The target was SdhE from Pseudomonadota, a small protein that helps attach the FAD cofactor to succinate dehydrogenase. Its binding site was a mostly helical surface with adjoining loops, and the binder was a nanobody of 119 residues. All structures here were computed, and each outcome reflects a prediction about the interface, not a measured affinity.

Target sequence: MTEIQFKRARWRSRRGMRELDVLLNRFIDTHYKDLSAVTRNAFDALLKESDIDLYAWLTGRTAPSNAEFRLLVALIRGCSN

Starting nanobody: QVKLQESGGGLVQPGESLTLSCAVSVRVSYIETLGWYRQAPGKQREMVASIGLLGNIKYLDSVKGRFTVSRDNTKNTVKLQMNSLKPEDTAIYYCNARNRFFKNGGNYWGQGTQVTVSS

The predicted pose of the binder on its target:
Amino acid sequence: MTEIQFKRARWRSRRGMRELDVLLNRFIDTHYKDLSAVTRNAFDALLKESDIDLYAWLTGRTAPSNAEFRLLVALIRGCSN
Amino acid sequence: QVKLQESGGGLVQPGESLTLSCAVSVRVSYIETLGWYRQAPGKQREMVASIGLLGNIKYLDSVKGRFTVSRDNTKNTVKLQMNSLKPEDTAIYYCNARNRFFKNGGNYWGQGTQVTVSS
């Protein structure tokens, strides 16, 4: 079922914004299958947030108020180089 | 596999300073918590300082105001500045990395570096 989760996350990560898509797809292709279950669930929840919020968070313009999302955004940004 | 290598230990007089450095084999941006522990002969290993991914810092009460932990994401190092050293600071100091983001995450330890404060 991890493979189904991976394919679903990959599909949901295509947001139609080039910079956002690059960040999310790179993280998913590189790390999603190696995440702990808790971190995978947090990532799946993050993908339910708006494109505007995700863009602002992942480019560093703002930070999420949710503490779990703040850690996850820091991880994604750190992996993207 | 995270490899950690400490340096900067040595013998000093009371009141002097040392800077410990820890080289980390992976990007420190992947590490949830980096820190320093110490173990004196006959005592349990104790946390001295920690620094989290979001910049949150904790210190052992007995070293607050004397020790400063810092992280350099560019050089992939963690440093411990130790000022006003006391004989009770004598111990082997270990660099530590903890990670909960990934499967099989755990604690990784360096080999340690000896700090001796003479009387």

Residues are numbered sequentially along each chain, not by an antibody scheme. The nanobody's CDR3 lay along the target's His31 to Thr39 and reached Leu75. CDR2 met the helix bearing Arg70, Leu71 and Ala74, while CDR1 touched His31, Gly78, Cys79 and Asn81. Each variant was made from the running best, initially the starting design, and compared with it. Edits always refer to the nanobody.

## Variant 1

Phe101→Tyr added a hydroxyl to a CDR3 ring that rested against the target's Thr39 and Leu75, while its backbone hydrogen-bonded to Ser36 and Thr39. Predicted binding was weaker, and the nanobody could not be placed reliably. A polar tip may have suited this largely nonpolar spot poorly.

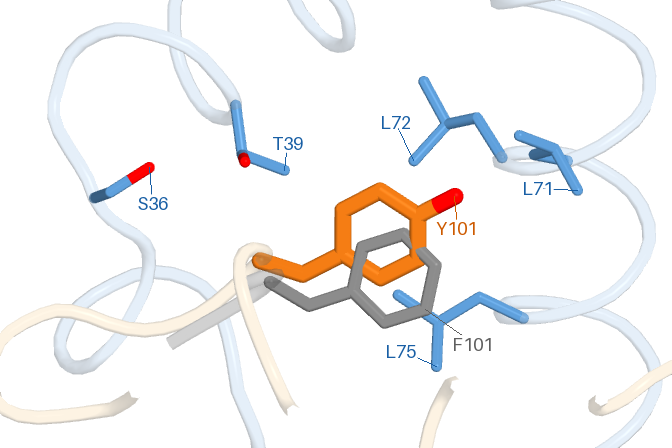
Phe101→Tyr near the target's Ser36, Thr39, Leu71, Leu72 and Leu75, with the old side chain gray, the new one orange and target residues blue. Throughout, dashed lines are the polar contacts of just the one model drawn; some don't hold up in repeat predictions, and the text doesn't count them.

## Variant 2

Ser29→Gly removed a CDR1 side chain that touched the target's Gly78 and hydrogen-bonded to its backbone. Predicted binding was essentially unchanged, and the serine stayed. Glycine made no lasting contact, which suggested that the hydrogen bond contributed little.

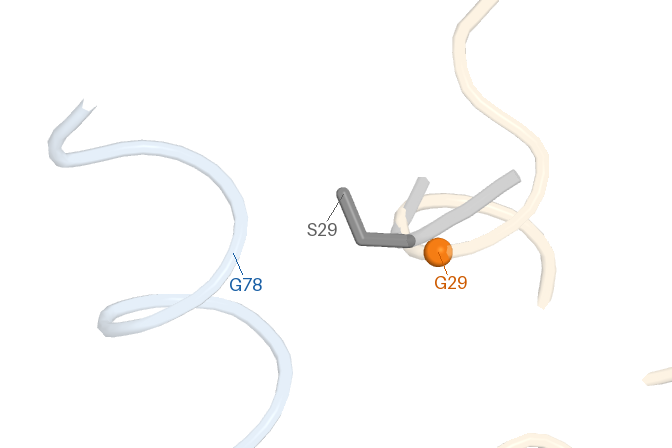
Ser29→Gly beside the target's Gly78.

## Variant 3

Leu54→Glu put a charge in CDR2 where leucine had leaned on the target's Arg70 and Leu71. The variant came out level in the prediction and was not kept. Glutamate formed a salt bridge with Arg70 and still touched Leu71, but the pairing may only have repaid the cost of drawing the charges out of water.

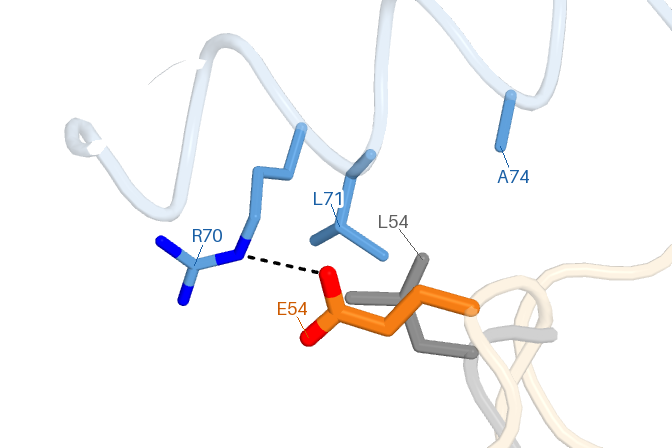
Leu54→Glu near the target's Arg70, Leu71 and Ala74.

## Variant 4

Arg27→Glu reversed the charge of a CDR1 residue lying against the target's Asn81. The calculation disfavored it and gave no dependable binding mode. Asn81 ends the chain shown, so its terminal carboxylate might have repelled glutamate, though the contacts did not establish this.

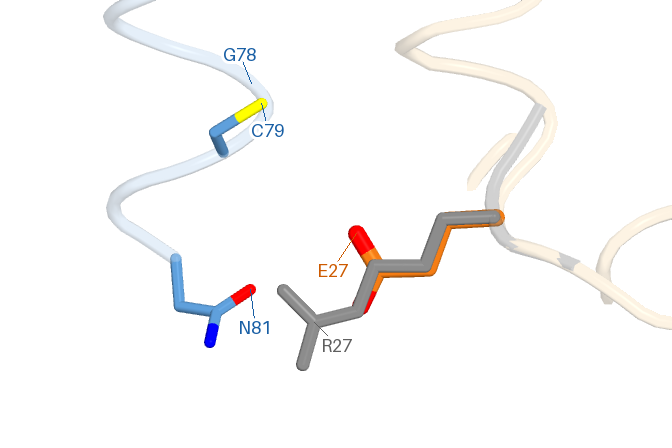
Arg27→Glu, overlaid on the earlier design's pose, near the target's Gly78, Cys79 and Asn81.

## Variant 5

Glu32→Tyr/Arg100→Gly/Phe101→Tyr altered a CDR1 residue with no stable contact, a CDR3 residue whose backbone bonded to the target's Ser36, and the ring against Thr39 and Leu75. The variant came out behind in the prediction, its position uncertain. Tyr101 had been unfavorable alone and could have accounted for this, although glycine may also have loosened the loop.

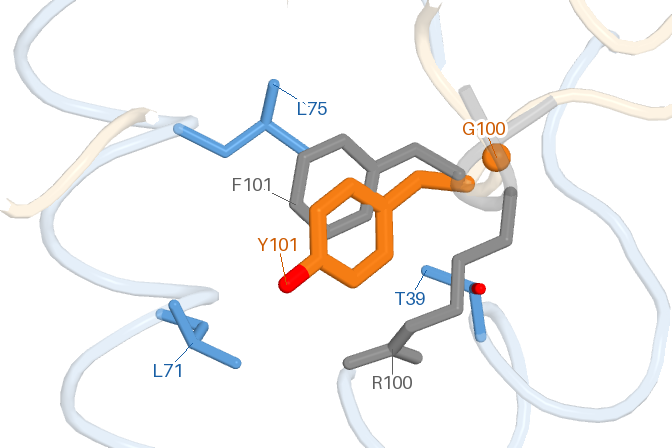
Phe101→Tyr and Arg100→Gly with the target's Thr39, Leu71 and Leu75.

## Variant 6

Ser29→Leu/Leu54→Asp/Phe101→Leu changed all three loops, at their contacts with the target's Gly78, with Arg70 and Leu71, and with Thr39 and Leu75. Predicted binding was reduced, and no clear docking emerged. Leucine may have filled the space at 101 less well than a flat ring, but no edit was isolated.

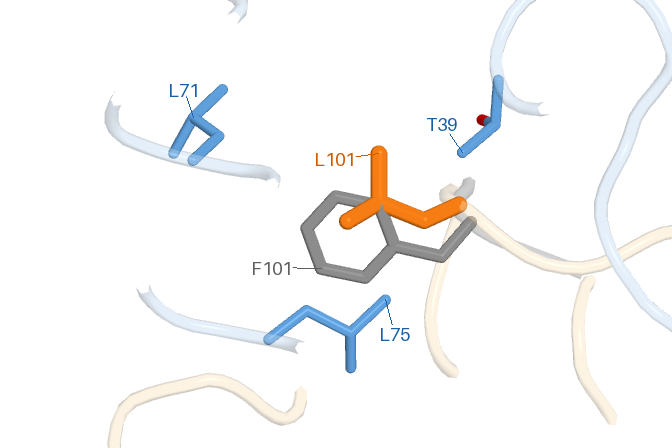
Phe101→Leu among the target's Thr39, Leu71 and Leu75.

## Variant 7

Arg27→Lys/Leu54→Gly/Arg100→Tyr/Phe102→Trp replaced the residues meeting the target's Asn81, Arg70 and Leu71, and Ser36, along with a CDR3 ring set against His31, Asp34 and Leu35. The combination was computed to be unfavorable. With no trustworthy placement, the contacts could not show which edit mattered.

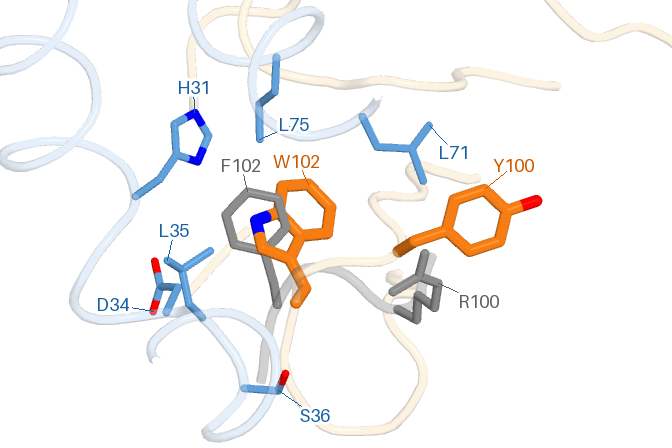
Phe102→Trp and Arg100→Tyr near the target's His31, Asp34, Leu35, Ser36, Leu71 and Leu75.

## Variant 8

Lys103→Leu removed a CDR3 charge. The lysine had lain along the target's Asp34, sharing a backbone hydrogen bond with it, and had also bonded to the backbone of Lys33. Predicted binding was weaker, and the pose became doubtful. A long, positive side chain probably suited this acidic neighbor better than a branched hydrocarbon.

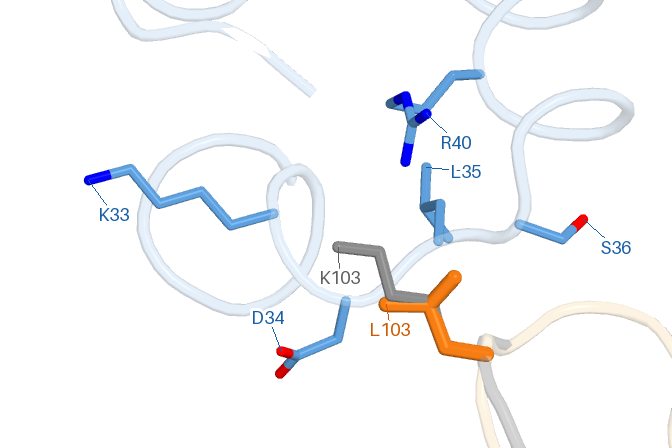
Lys103→Leu near the target's Lys33, Asp34, Leu35, Ser36 and Arg40.

## Variant 9

Tyr30→Leu shrank a CDR1 side chain that touched the target's His31 and Cys79. The variant came out ahead in the prediction and became the running best. Leucine kept the contact with Cys79 and gave up His31, suggesting that a compact nonpolar group fitted this corner more easily.

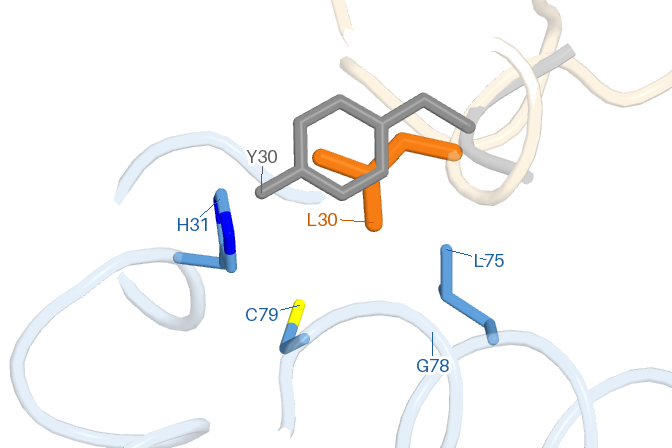
Tyr30→Leu near the target's His31, Leu75, Gly78 and Cys79.

## Variant 10

Phe102→Trp, on its own, enlarged the ring against the target's His31, Asp34 and Leu35. Predicted binding was much weaker, with no reliable arrangement of the two proteins. The larger indole may have been hard to accommodate with the surrounding loops as they stood.

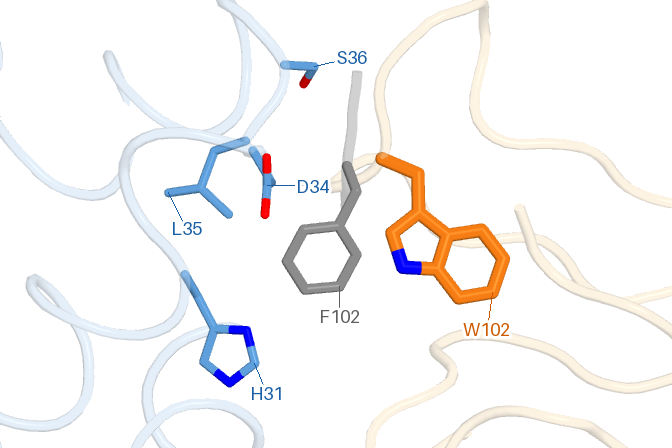
Phe102→Trp beside the target's His31, Asp34, Leu35 and Ser36.

## Variant 11

Leu53→Ile/Asn99→Asp/Phe102→Trp/Asn104→Asp combined the same ring enlargement with edits at two CDR3 asparagines lacking stable contacts and at a CDR2 leucine touching the target's Leu71, Ala74 and Leu75. The calculation favored this variant, and all four edits were carried forward.

Trp102 kept the phenylalanine's partners and also reached Leu75 and Cys79. Ile53 touched Ala74 and Leu75, while neither aspartate engaged the target. The nanobody's Leu30 gained contact with Leu75, Arg27 bonded to the backbone of Asn81, and the Arg100 backbone bonded to Thr39, though Lys103 lost its bond to Lys33. Since tryptophan alone had been strongly disfavored, its companions probably helped to seat it, perhaps by adjusting loop shape or charge.

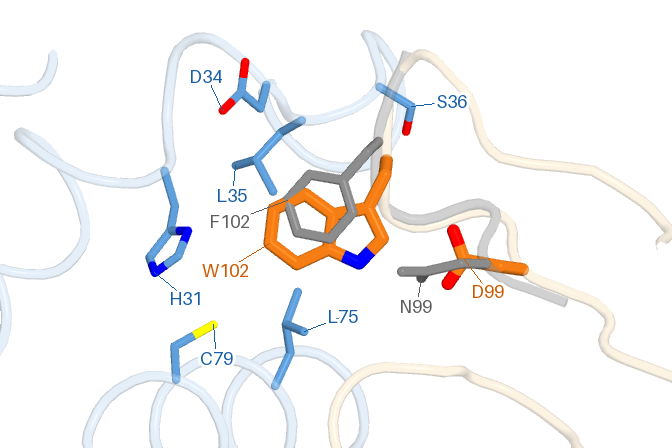
Phe102→Trp and Asn99→Asp with the target's His31, Asp34, Leu35, Ser36, Leu75 and Cys79.

## Variant 12

Arg100→Leu changed a residue that had met the target through backbone hydrogen bonds to Ser36 and Thr39. Predicted binding was improved, making this the running best. Leu100 retained only the bond to Ser36, and the nanobody's Leu30 lost touch with Leu75, so the contacts did not explain the gain.

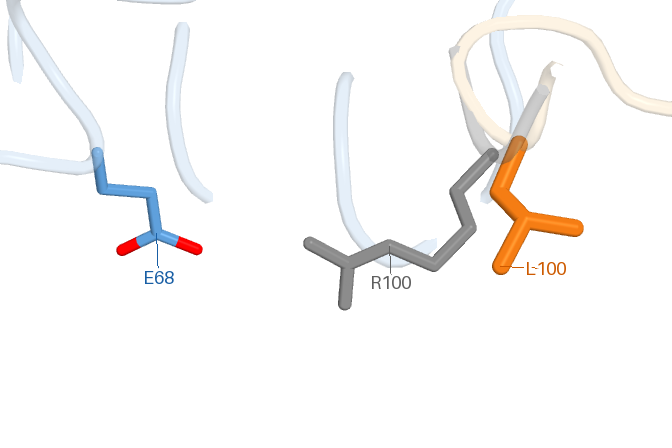
Arg100→Leu with the target's Glu68.

## Variant 13

Ser29→Ala/Ile53→Leu/Leu100→Lys/Trp102→Phe altered a serine now without steady contact, the isoleucine on the target's Ala74, the leucine bonded to Ser36, and the indole spanning His31, Asp34, Leu35 and Leu75. The variant fell behind in the prediction.

Ala29 touched Gly78, Leu53 reached Leu75 and the Lys100 backbone added a bond to Thr39, but Phe102 fell short of Leu75. The smaller ring or the restored positive charge at 100 may have outweighed those added contacts.

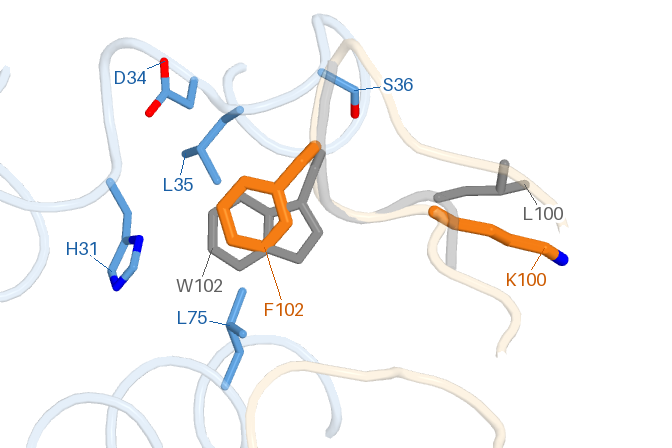
Trp102→Phe and Leu100→Lys near the target's His31, Asp34, Leu35, Ser36 and Leu75.

## Variant 14

Leu54→Thr/Asn56→Asp/Arg98→Asn shortened the side chain on the target's Arg70 and Leu71 and changed two residues without stable contacts, in CDR2 and CDR3. Predicted binding was sharply reduced, and the docking was unresolved. The edits at 56 and 98 both made the nanobody more negative and might have disturbed its loops, but the cause was not isolated.

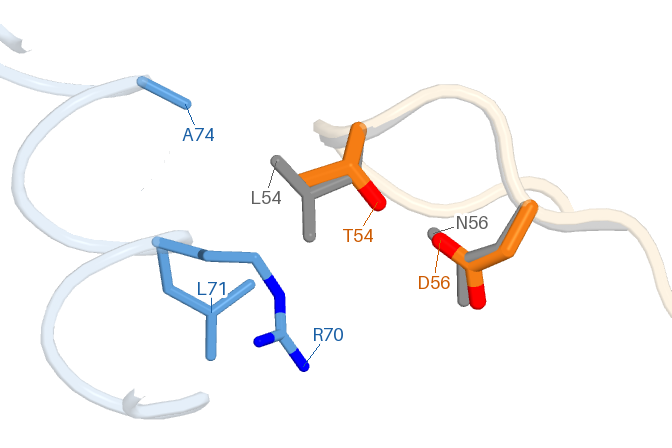
Leu54→Thr and Asn56→Asp, overlaid on the earlier design's pose, near the target's Arg70, Leu71 and Ala74.

## Variant 15

Ser29→Ala/Glu32→Met/Leu54→Thr paired the same shortening, opposite the target's Arg70 and Leu71, with edits at two CDR1 residues lacking stable contacts. Predicted binding was stronger, and all three edits entered the running best.

Thr54 kept both partners, the nanobody's Ile53 gained contact with Leu71, and Ala29 and Met32 made no lasting contact. The smaller threonine may have let CDR2 settle closer, although the gain belonged to the set. Its tolerance here pointed to the edits at 56 and 98 as the likelier trouble in the previous variant.

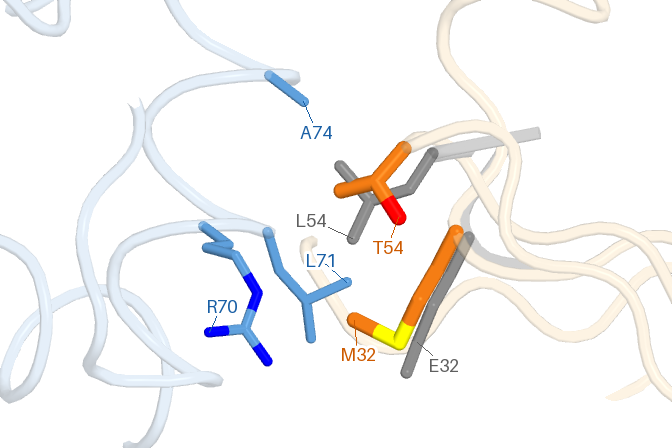
Leu54→Thr and Glu32→Met with the target's Arg70, Leu71 and Ala74.

## Variant 16

Arg27→Thr/Ile53→Ser/Thr54→Ser/Trp102→Phe reduced four side chains. Arg27 had only grazed the target's Gly78 and Asn81, Ile53 and Thr54 had together covered Arg70, Leu71, Ala74 and Leu75, and Trp102 had spanned His31, Asp34, Leu35 and Leu75. The result was computed to be strongly unfavorable, with no credible placement. Stripping nonpolar surface from CDR2 and CDR3 at once was a plausible cause.

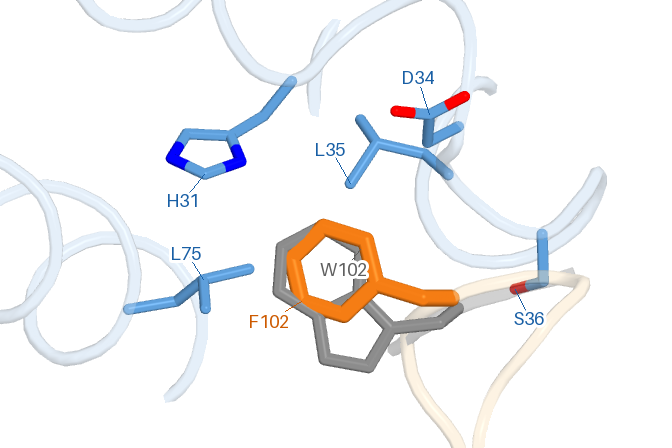
Trp102→Phe near the target's His31, Asp34, Leu35, Ser36 and Leu75.

## The final design

Variant 15 was the best overall, coming out far ahead of the start in the prediction, with a confidently modelled interface. It carried Ser29→Ala/Tyr30→Leu/Glu32→Met/Leu53→Ile/Leu54→Thr/Asn99→Asp/Arg100→Leu/Phe102→Trp/Asn104→Asp.

Final nanobody: QVKLQESGGGLVQPGESLTLSCAVSVRVALIMTLGWYRQAPGKQREMVASIGITGNIKYLDSVKGRFTVSRDNTKNTVKLQMNSLKPEDTAIYYCNARDLFWKDGGNYWGQGTQVTVSS

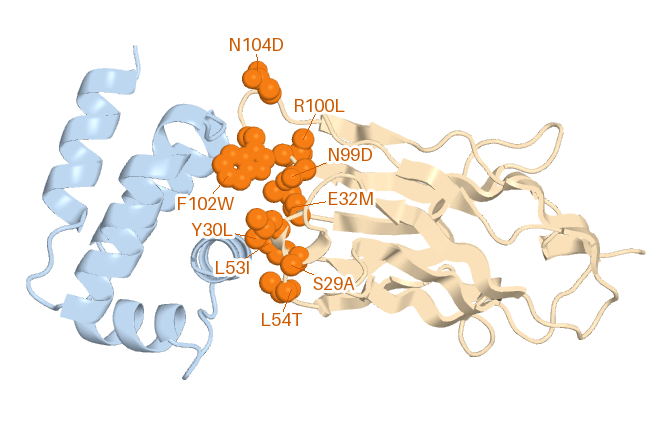
The final complex, with the target pale blue, the nanobody pale orange and side chains that differ from the start as orange spheres.

## What the target preferred

The predictions favored a CDR3 whose backbone at 100, 101 and 103 hydrogen-bonded to the target's Asp34, Ser36 and Thr39, beside nonpolar cover for Leu71 and Leu75. Phenylalanine at 101 and isoleucine at 53 supplied that cover. Tryptophan at 102 extended it toward His31 and Leu35, but was favored only once the edits at 53, 99 and 104 accompanied it.

Around this core, the calculation preferred leucine to tyrosine at 30, against the target's Cys79, leucine to arginine at 100, and lysine to leucine at 103, beside Asp34. Position 54 accepted leucine, glutamate or threonine, with no clear reward for a salt bridge to Arg70, and the serine hydrogen bond at 29 appeared dispensable.

The predictions argued against a hydroxyl on the ring at 101, an acid at 27 and, less certainly, shrinking the CDR2 and CDR3 contact residues together or changing 56 and 98 together.